# Designing an antibody Fv against a Hint domain-containing protein

The target was a Hedgehog/Intein (Hint) domain-containing protein from Rhodobacterales.

Target sequence: MHPAGRNIVATGLVPGAIVLTLDGEMPVEFLGPGDRVISRDAGMVELRRVSVAPVRCEMIEICGGALGHTRPERNVILPADQKLLLRDWRAQALYGKPQALATLRDLVDGEFVRHVGHRDTRLISLGFDGNHILYVDGLELAFERPEQLRKAA

Starting Fv, with heavy (H:) and light (L:) chains each numbered sequentially and target residues left unprefixed: VH: QVQLVQSGAEVKKPGSSVKVSCKASGGTFNKIDVSWVRQAPGQGLEWMGGIIRSLGTTNYAQKFQGRVTITADESTSTAYMELSSLRSEDTAVYYCARTYYFIRVDDESHFLVIGIWGQGTTVTVSS VL: QSALTQPASVSASPGQSITISCTGTSSDIGNYNSVSWYQQHPGKAPKLLIFDVSVRMSGVSHRFSGSKSGNTASLTISGLQAEDEADYYCASSLNGTELVFGTGTKVTVL

Predicted complex (target, then binder):
């Protein structure tokens, strides 16, 4: 029996997050297996699985425009362990690269990217045959292979 | 933005069969998980069955087992429901609806939700 | 597989709150079954409001909320408005491959 409080990396989207798809911008809860989603890294990709996870996790708010070039397009709330693509000055300053995949927790500045506490929430995660970067409310968010692959690491 | 468009109304005699089509349009997906739901005049919703492509299964409510056949053509994004041995009690509006097959991560259980509904097809069975 | 039990009708005045129950057994509502709620106006197809007990679809008013306790799921409509007059159905996901609907509730706004 696994002990209570087993740590699972909480990633994914709250209902209402706007995902760019081949059929236009859609709230994440309107997506299902078979939908075609626009990825930064591979163009159109087919959604294979939709996972719903009731979690208690640290949530971080990103003010609209805080990550440069009007990104995100509005204030968004994401789990602290969510990864996103940085393409502004932070990528060079924090990672020594013109672009870098960062964990949102590492971007907290207390004003424009800030903790908003632990919350009980439902996260929706989108599963594909590979790892992809999707456009969500103007952010470039990473979606990784299913949980079982992370356990093997 | 995806719409489900169903075939037109039908009038049938008892003992015959009806086949209703349901085509996904306005979108670019070419695969369909579908439920069929009927509603007799003045009555509630009744789930008849559905297809889950990721499992390769077709599932039927016990009440309709043996009389209903649900199929899909992925190349045309069209699903079909055929109901045989019609009776007057089968007079109803028949809906197709896109079914979402979701995974619950913490226990890996699965659940279904009916999302986008077609406009409905009226089937009238009369002597 | 019996239909889930809902009250046949519920009525209230504009601005009031109502709750629609959806009762089954431990095998069809219980602690682990996923419940969804649908709204149907006369002459129209149903519309998904809430899935997995309490998750509102985008575009659905925050006046709608869902919950579950024991073998009963509930839909609450606060601040009732004339446009809420419709039939409401719960549905439960069985065994991950089947669905069962409730008997339906007619909501009348007085």
């Amino acid at each position: 029996m696994h002990p209570a409080g087993r740590n699972i990396v909480a990633t994914g989207l709250v209902p209402g997050a706007i995902v760019l798809t081949l059929d236009g911008e859609m709230p994440v809860e309107f997506l299902g297996p078979g939908d075609r989603v626009i990825s930064r890294d591979a163009g159109m990709v087919e959604l294979r699985r939709v996972s719903v996870a009731p979690v208690r996790c640290e949530m971080i708010e990103i003010c609209g425009g805080a990550l440069g070039h009007t990104r995100p397009e509005r204030n968004v709330i994401l789990p602290a362990d969510q990864k996103l693509l940085l393409r502004d000055w932070r990528a060079q300053a924090l990672y020594g690269k013109p672009q870098a995949l960062a964990t949102l927790r590492d971007l907290v500045d207390g004003e424009f990217v800030r903790h908003v506490g632990h919350r009980d929430t439902r996260l929706i995660s989108l599963g594909f045959d590979g790892n992809h970067i999707l456009y969500v409310d103007g952010l470039e968010l990473a979606f990784e292979r299913p949980e079982q692959l992370r356990k093997a690491a | 933005q995806v719409q489900l468009v169903q075939s037109g109304a039908e009038v049938k005699k008892p003992g015959s069969s009806v086949k209703v089509s349901c085509k996904a349009s306005g979108g670019t997906f070419n695969k369909i998980d579908v439920s069929w739901v009927r509603q007799a005049p003045g009555q509630g919703l009744e789930w008849m069955g559905g297809i889950i492509r990721s499992l390769g299964t077709t599932n039927y409510a016990q009440k309709f087992q043996g009389r209903v056949t649900i199929t899909a053509d992925e190349s045309t994004s069209t699903a079909y429901m055929e109901l045989s041995s019609l009776r007057s009690e089968d007079t109803a509006v028949y809906y197709c609806a896109r079914t979402y097959y979701f995974i619950r991560v913490d226990d890996e259980s699965h659940f279904l939700v009916i999302g986008i509904w077609g406009q409905g097809t009226t089937v009238t069975v009369s002597s | 597989q019996s239909a889930l039990t809902q009250p046949a009708s519920v009525s209230a005045s504009p601005g009031q709150s109502i709750t629609i129950s959806c009762t089954g057994t431990s095998s069809d509502i219980g602690n682990y079954n996923s419940v969804s709620w649908y709204q149907q106006h006369p002459g129209k197809a149903p519309k998904l409001l809430i899935f997995d007990v309490s998750v509102r679809m985008s575009g659905v008013s925050h006046r709608f909320s869902g919950s579950k306790s024991g073998n009963t799921a509930s839909l609450t409509i606060s601040g009732l408005q004339a446009e809420d007059e419709a039939d409401y159905y719960c549905a439960s996901s069985l065994n991950g491959t089947e669905l069962v609907f409730g008997t339906g509730t007619k909501v009348t706004v007085l």

All structures and binding effects described here were computed, and none was measured.

## CDR-H3 and the light-chain contacts

Round 1 made the changes H:Y100I+H:I103E+L:S54D. H:Y100 had lain against F30, L31 and G32, hydrogen-bonding to the F30 backbone. H:I103 had touched R49 and formed backbone hydrogen bonds with V50 and V52, while L:S54 had hydrogen-bonded to R122. The result was a predicted gain, and the variant became the parent sequence. H:I100 touched only F30, H:E103 kept its backbone bonds and added contact with S51, and L:D54 formed a salt bridge with R122. Placing acids near two arginines plausibly helped, although no change was tested alone.

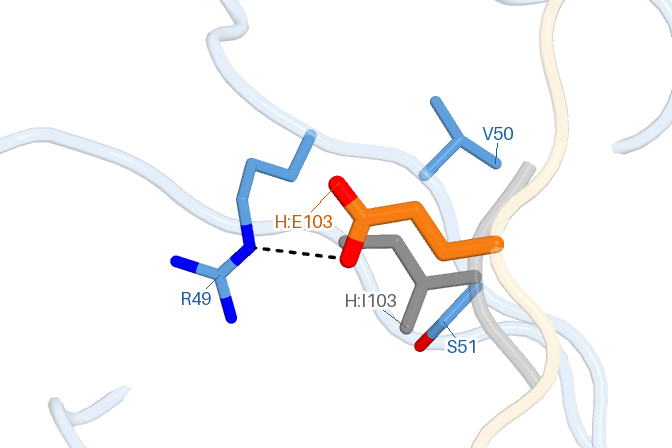
H:I103E beside R49, V50 and S51, with the old side chain gray, the new one orange and target residues blue. Dashes in these pictures mark polar contacts in a single prediction; the discussion ignores those that don't recur across predictions.

Round 2 introduced H:D106E+L:G96E. H:D106 had rested on P54, whereas L:G96 in CDR-L3 had no stable target contact. Predicted affinity was higher, and both changes were carried forward. The longer H:E106 still rested on P54 and L:E96 found no steady partner, so these contacts left the gain unexplained.

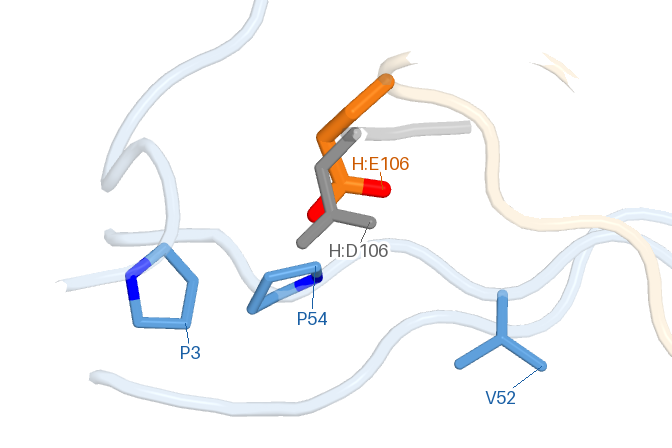
H:D106E with target P3, V52 and P54.

In round 3, L:F51I+L:D54K replaced a framework ring that lay against E29 and the acid paired with R122. The variant ranked lower than the parent sequence and was dropped. L:I51 only grazed E29, while L:K54 brought a positive charge against R122. Repulsion was a likely cause, perhaps compounded by the loss of the ring.

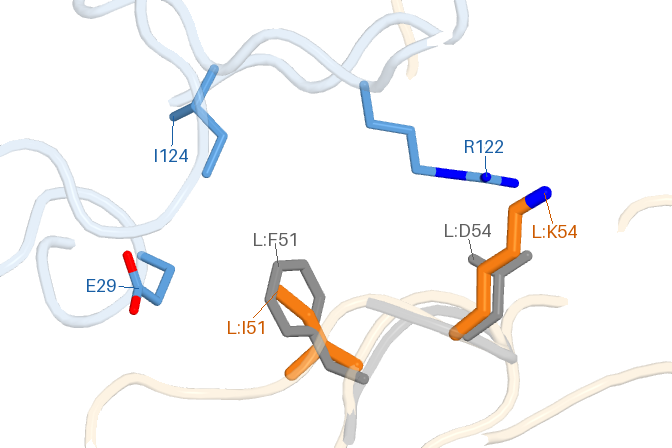
L:D54K and L:F51I near E29, R122 and I124.

## CDR-H1

Round 4 tested H:F29I alone, at a position with no lasting target contact. This change was expected to enhance affinity and joined the parent sequence. H:I29 also stayed off the target, but H:Q1 gained a backbone hydrogen bond with D23, and H:E103 packed against R49. The effect was presumably indirect, with the smaller side chain letting the loop and nearby N-terminus settle differently.

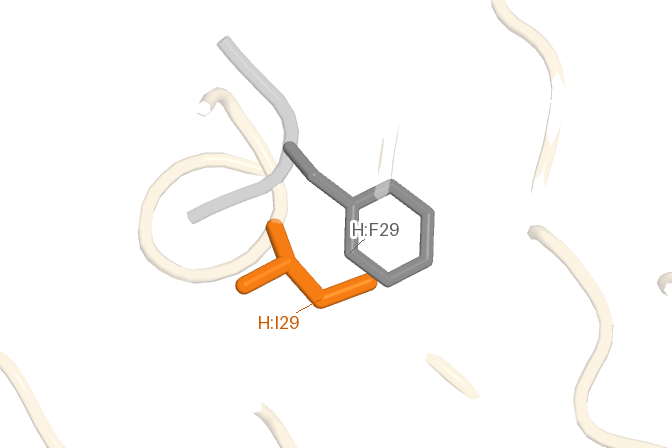
H:F29I, with no target residue near enough to be drawn.

## Charged and packing residues around CDR-H3

Round 5 combined H:D107T+L:D52N. In the parent sequence, H:D107 made a backbone hydrogen bond to the target's histidine H2, and L:D52 held R122 through a salt bridge and a backbone hydrogen bond. A large predicted loss followed, and neither change was kept. H:T107 lost hold of the target, while L:N52 touched V52 and hydrogen-bonded to R122 without pairing charges. The H:Q1 bond to D23 also disappeared. Either removed acid could have been responsible.

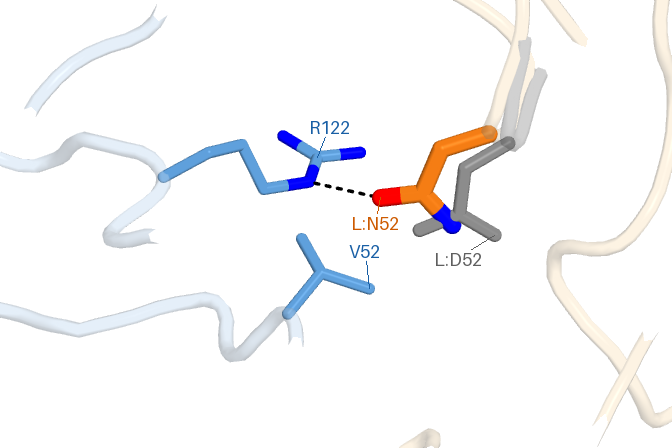
L:D52N beside target V52 and R122.

Round 6 applied H:R98S+H:D107N+L:M57H. H:R98 had formed a salt bridge with D35 and hydrogen bonds to the G32 and P33 backbone. H:D107 had bonded to H2, and L:M57 had lain across E29 and F30. Predicted affinity was far lower, and the parent sequence stood. No reliable binding arrangement emerged. Serine lacks the reach and charge to replace arginine at D35, but the other changes may also have contributed.

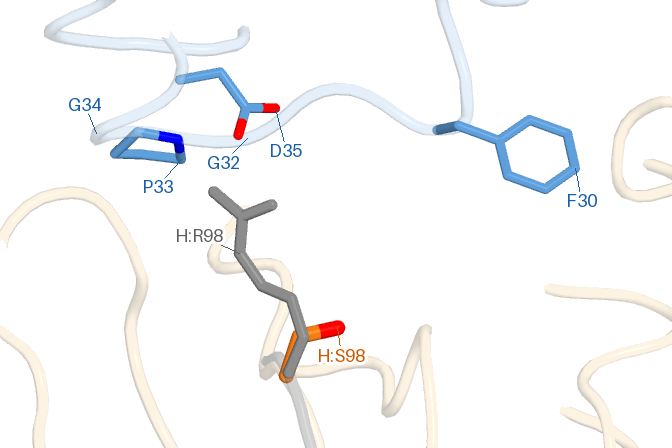
H:R98S near F30, G32, P33, G34 and D35, with the variant overlaid on the parent's pose.

Round 7 made the single change H:I100V, shortening the side chain that packed against F30. It was expected to hurt and was not retained. Valine merely brushed F30, L31 and G32, and contacts from H:T28 to R36, H:I32 to G34 and H:R98 to G32 loosened. One carbon fewer apparently left too little reach to cover the phenyl ring.

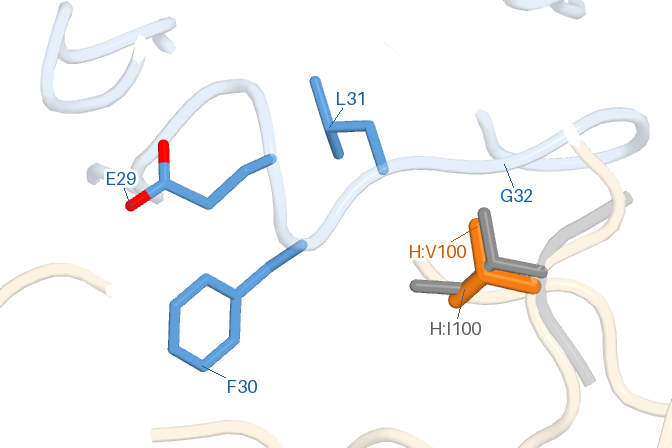
H:I100V facing E29, F30, L31 and G32.

In round 8, H:G26Q+H:D107L+L:F51L altered a glycine that skimmed R36, the aspartate bonded to H2 and the ring against E29. This variant ranked far lower and was discarded. The Fv shifted on the target, and none of the new residues made a steady contact. Every replacement of H:D107 had accompanied a large predicted loss, suggesting a role in holding the loop, though always alongside other changes.

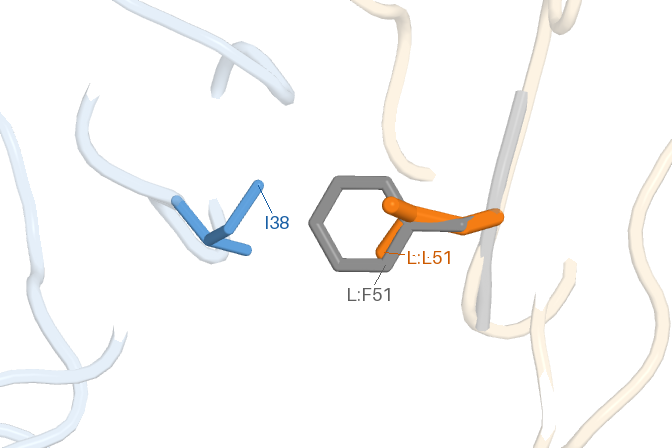
L:F51L and target I38, with the earlier binder overlaid on the new pose.

Round 9 tried H:R98K+H:V105T. The arginine had engaged D35, G32 and P33, while the valine had touched S51, A53 and R150 and bonded to V52 through its backbone. Predicted affinity was essentially unchanged, so the parent sequence remained. H:K98 preserved the D35 salt bridge and bonded to the F30 backbone instead. H:T105 retained only the V52 bond. A long cation and intact backbone pairing seemed sufficient here.

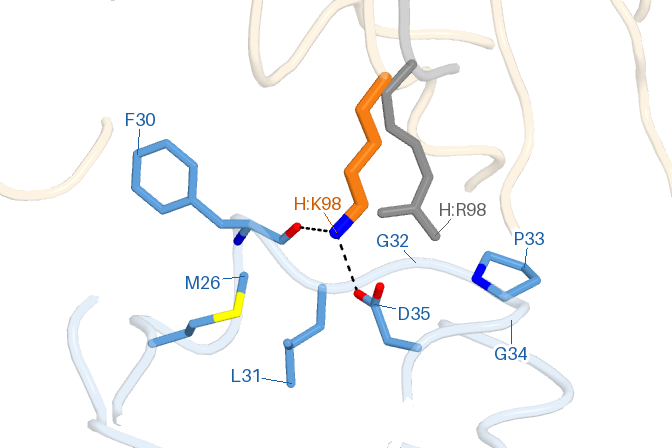
H:R98K with M26 and the target stretch from F30 to D35.

Round 10 paired H:T28D+H:V105Y, replacing the threonine against R36 and the same valine beside S51, A53 and R150. The variant ranked about level and was not adopted. H:D28 formed no stable contact despite the nearby arginine. H:Y105 touched A53 and kept the V52 backbone bond, again suggesting that the main chain mattered more than the side chain at this position.

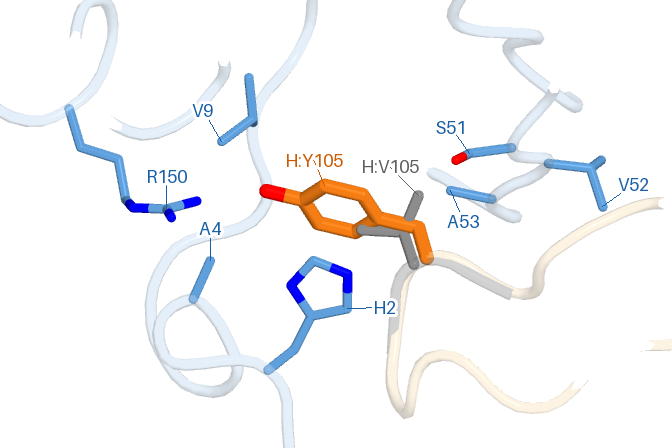
H:V105Y among target H2, A4, V9, S51, V52, A53 and R150.

## The V50–V52 surface and its surroundings

Round 11 exchanged two aromatics through H:F102H+L:F51Y. H:F102 had covered V50 and V52, and L:F51 had met E29. Neither a gain nor a loss was predicted, leaving the parent sequence in place. H:H102 still covered both valines, reached E29 and hydrogen-bonded to the L31 backbone, whereas L:Y51 only lightly touched E29 and V52. The histidine's new contacts may have offset the looser fit of the tyrosine.

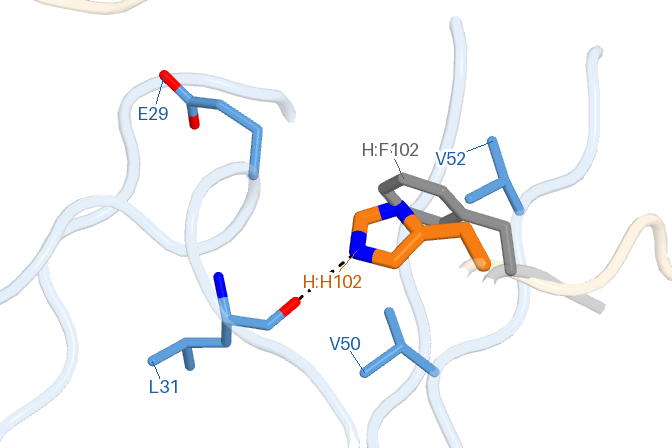
H:F102H with E29, L31, V50 and V52.

Round 12 introduced H:Y101K+L:D52W. The tyrosine had made only glancing contact with P33 and V50, while the aspartate had paired with R122. The changes were expected neither to help nor to hurt, and were set aside. H:K101 remained peripheral. L:W52 lost the salt bridge but kept the backbone bond and spread over V52, A53, P54 and R122. Broad packing may thus have replaced charge pairing, which the small asparagine of round 5 could not have done.

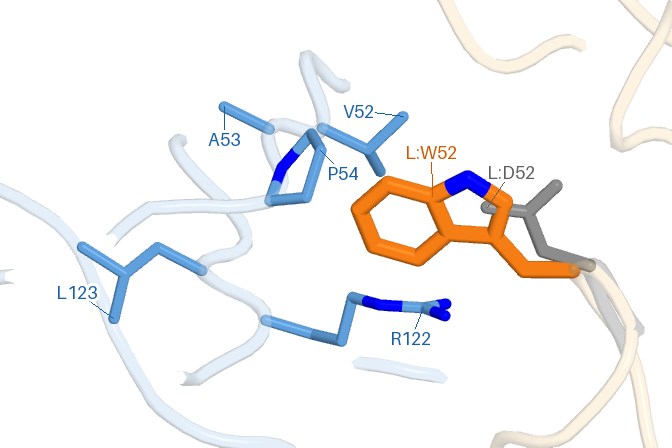
L:D52W beside V52, A53, P54, R122 and L123.

In round 13, H:I32P+H:F102L changed residues that had rested on G34 and on V50 and V52, respectively. The pair was expected to reduce affinity and was rejected. H:P32 lost the G34 contact, and H:T28 left R36 for a backbone bond to D23, while H:L102 still touched both valines. Proline may have distorted CDR-H1, although a cost from losing the ring at H:102 could not be excluded.

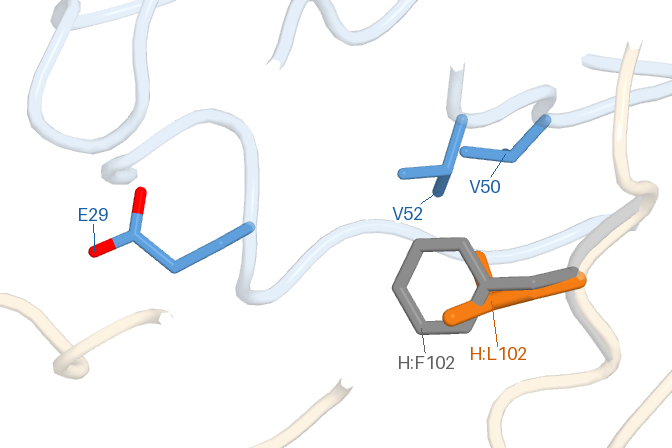
H:F102L near E29, V50 and V52.

## CDR-L2 at E29

Round 14 tested L:R56E+L:S58T. L:R56 had scarcely reached E29, whereas L:S58 had touched P27 and hydrogen-bonded to E29 through both backbone and side chain. The ranking hardly moved, and the parent sequence was retained. Threonine, which also carries a hydroxyl, reproduced the serine's contacts. L:E56 stayed at the margin, probably too loosely placed for its reversed charge to matter.

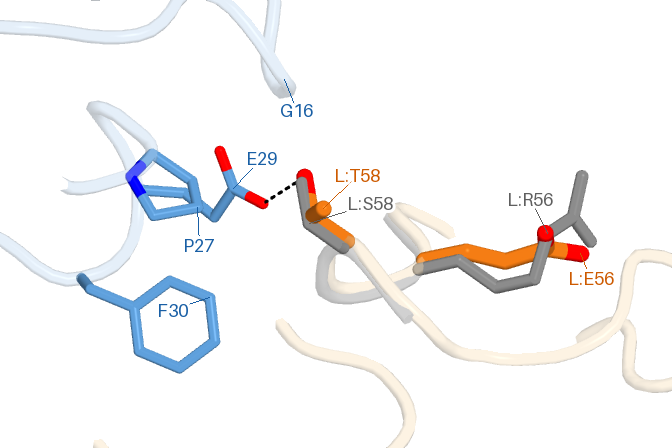
L:S58T and L:R56E with G16, P27, E29 and F30.

## The base and strand of CDR-H3

Round 15 made H:R98V+H:R104G+H:F111P, replacing the partner of D35, an arginine that grazed V52 and a ring that packed against V52. The predicted loss was large, and the changes were abandoned. The complex could not be modelled with confidence. As in round 6, the cation at H:98 was missing, but glycine and proline could also have disrupted the loop's shape.

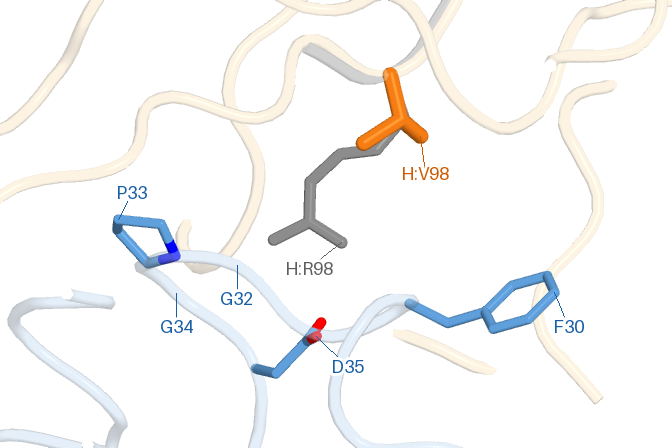
H:R98V near F30, G32, P33, G34 and D35, with the variant superimposed on the parent's pose.

Round 16 examined H:E103P+H:E106L. H:E103 had contacted R49 and S51 and paired its backbone with V50 and V52. H:E106 had touched P54 and made a backbone bond to H2. The variant ranked far below the parent sequence and was not kept. No dependable pose was found. Proline lacks an amide hydrogen and probably broke the strand pairing, though the leucine's share was unknown.

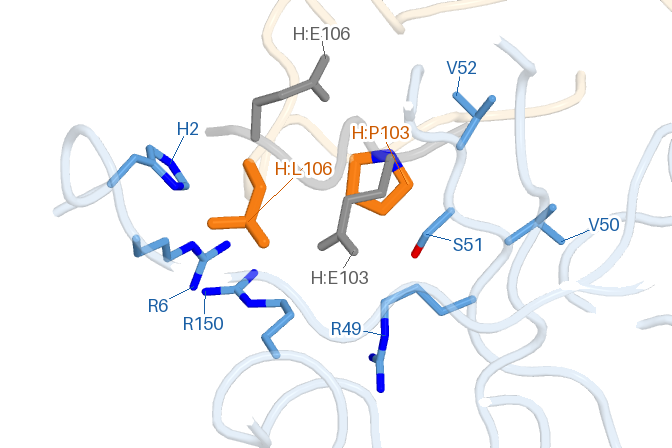
H:E103P and H:E106L near H2, R6, R49 to V52 and R150, with the variant placed on the parent's pose.

## What the predictions favored at this target

The best design came from round 4 and carried H:F29I+H:Y100I+H:I103E+H:D106E+L:S54D+L:G96E. Its predicted affinity was far higher than that of the starting Fv, and its interface was modelled with confidence.

Final sequence: VH: QVQLVQSGAEVKKPGSSVKVSCKASGGTINKIDVSWVRQAPGQGLEWMGGIIRSLGTTNYAQKFQGRVTITADESTSTAYMELSSLRSEDTAVYYCARTIYFERVEDESHFLVIGIWGQGTTVTVSS VL: QSALTQPASVSASPGQSITISCTGTSSDIGNYNSVSWYQQHPGKAPKLLIFDVDVRMSGVSHRFSGSKSGNTASLTISGLQAEDEADYYCASSLNETELVFGTGTKVTVL

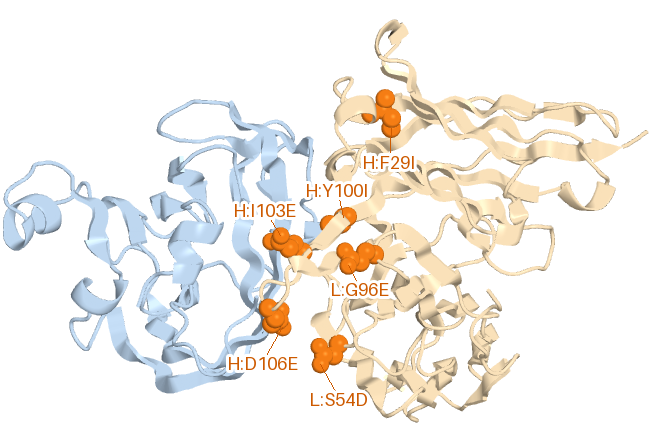
The final complex, with the target pale blue, the binder pale orange and side chains that differ from the start as orange spheres.

The predictions favored a CDR-H3 that paired its backbone with V50 and V52 through H:103 and H:105, with glutamate at the former and considerable freedom at the latter. Around this strand, they favored arginine or lysine at H:98 for D35, isoleucine over valine at H:100 for F30, and a ring at H:102 over the target's valines. The best design also had acids at H:106 to H:108, beside H2 and R150, and isoleucine at H:29, away from the target.

On the light chain, the modelled preference was for an acid at L:54 facing R122, aspartate or a broad aromatic at L:52, an aromatic at L:51 and a hydroxyl at L:58 for E29. The changes to avoid, each seen only in combinations, were a positive charge at L:54, loss of the H:98 cation, replacement of H:D107, and proline at H:32, H:103 or H:111.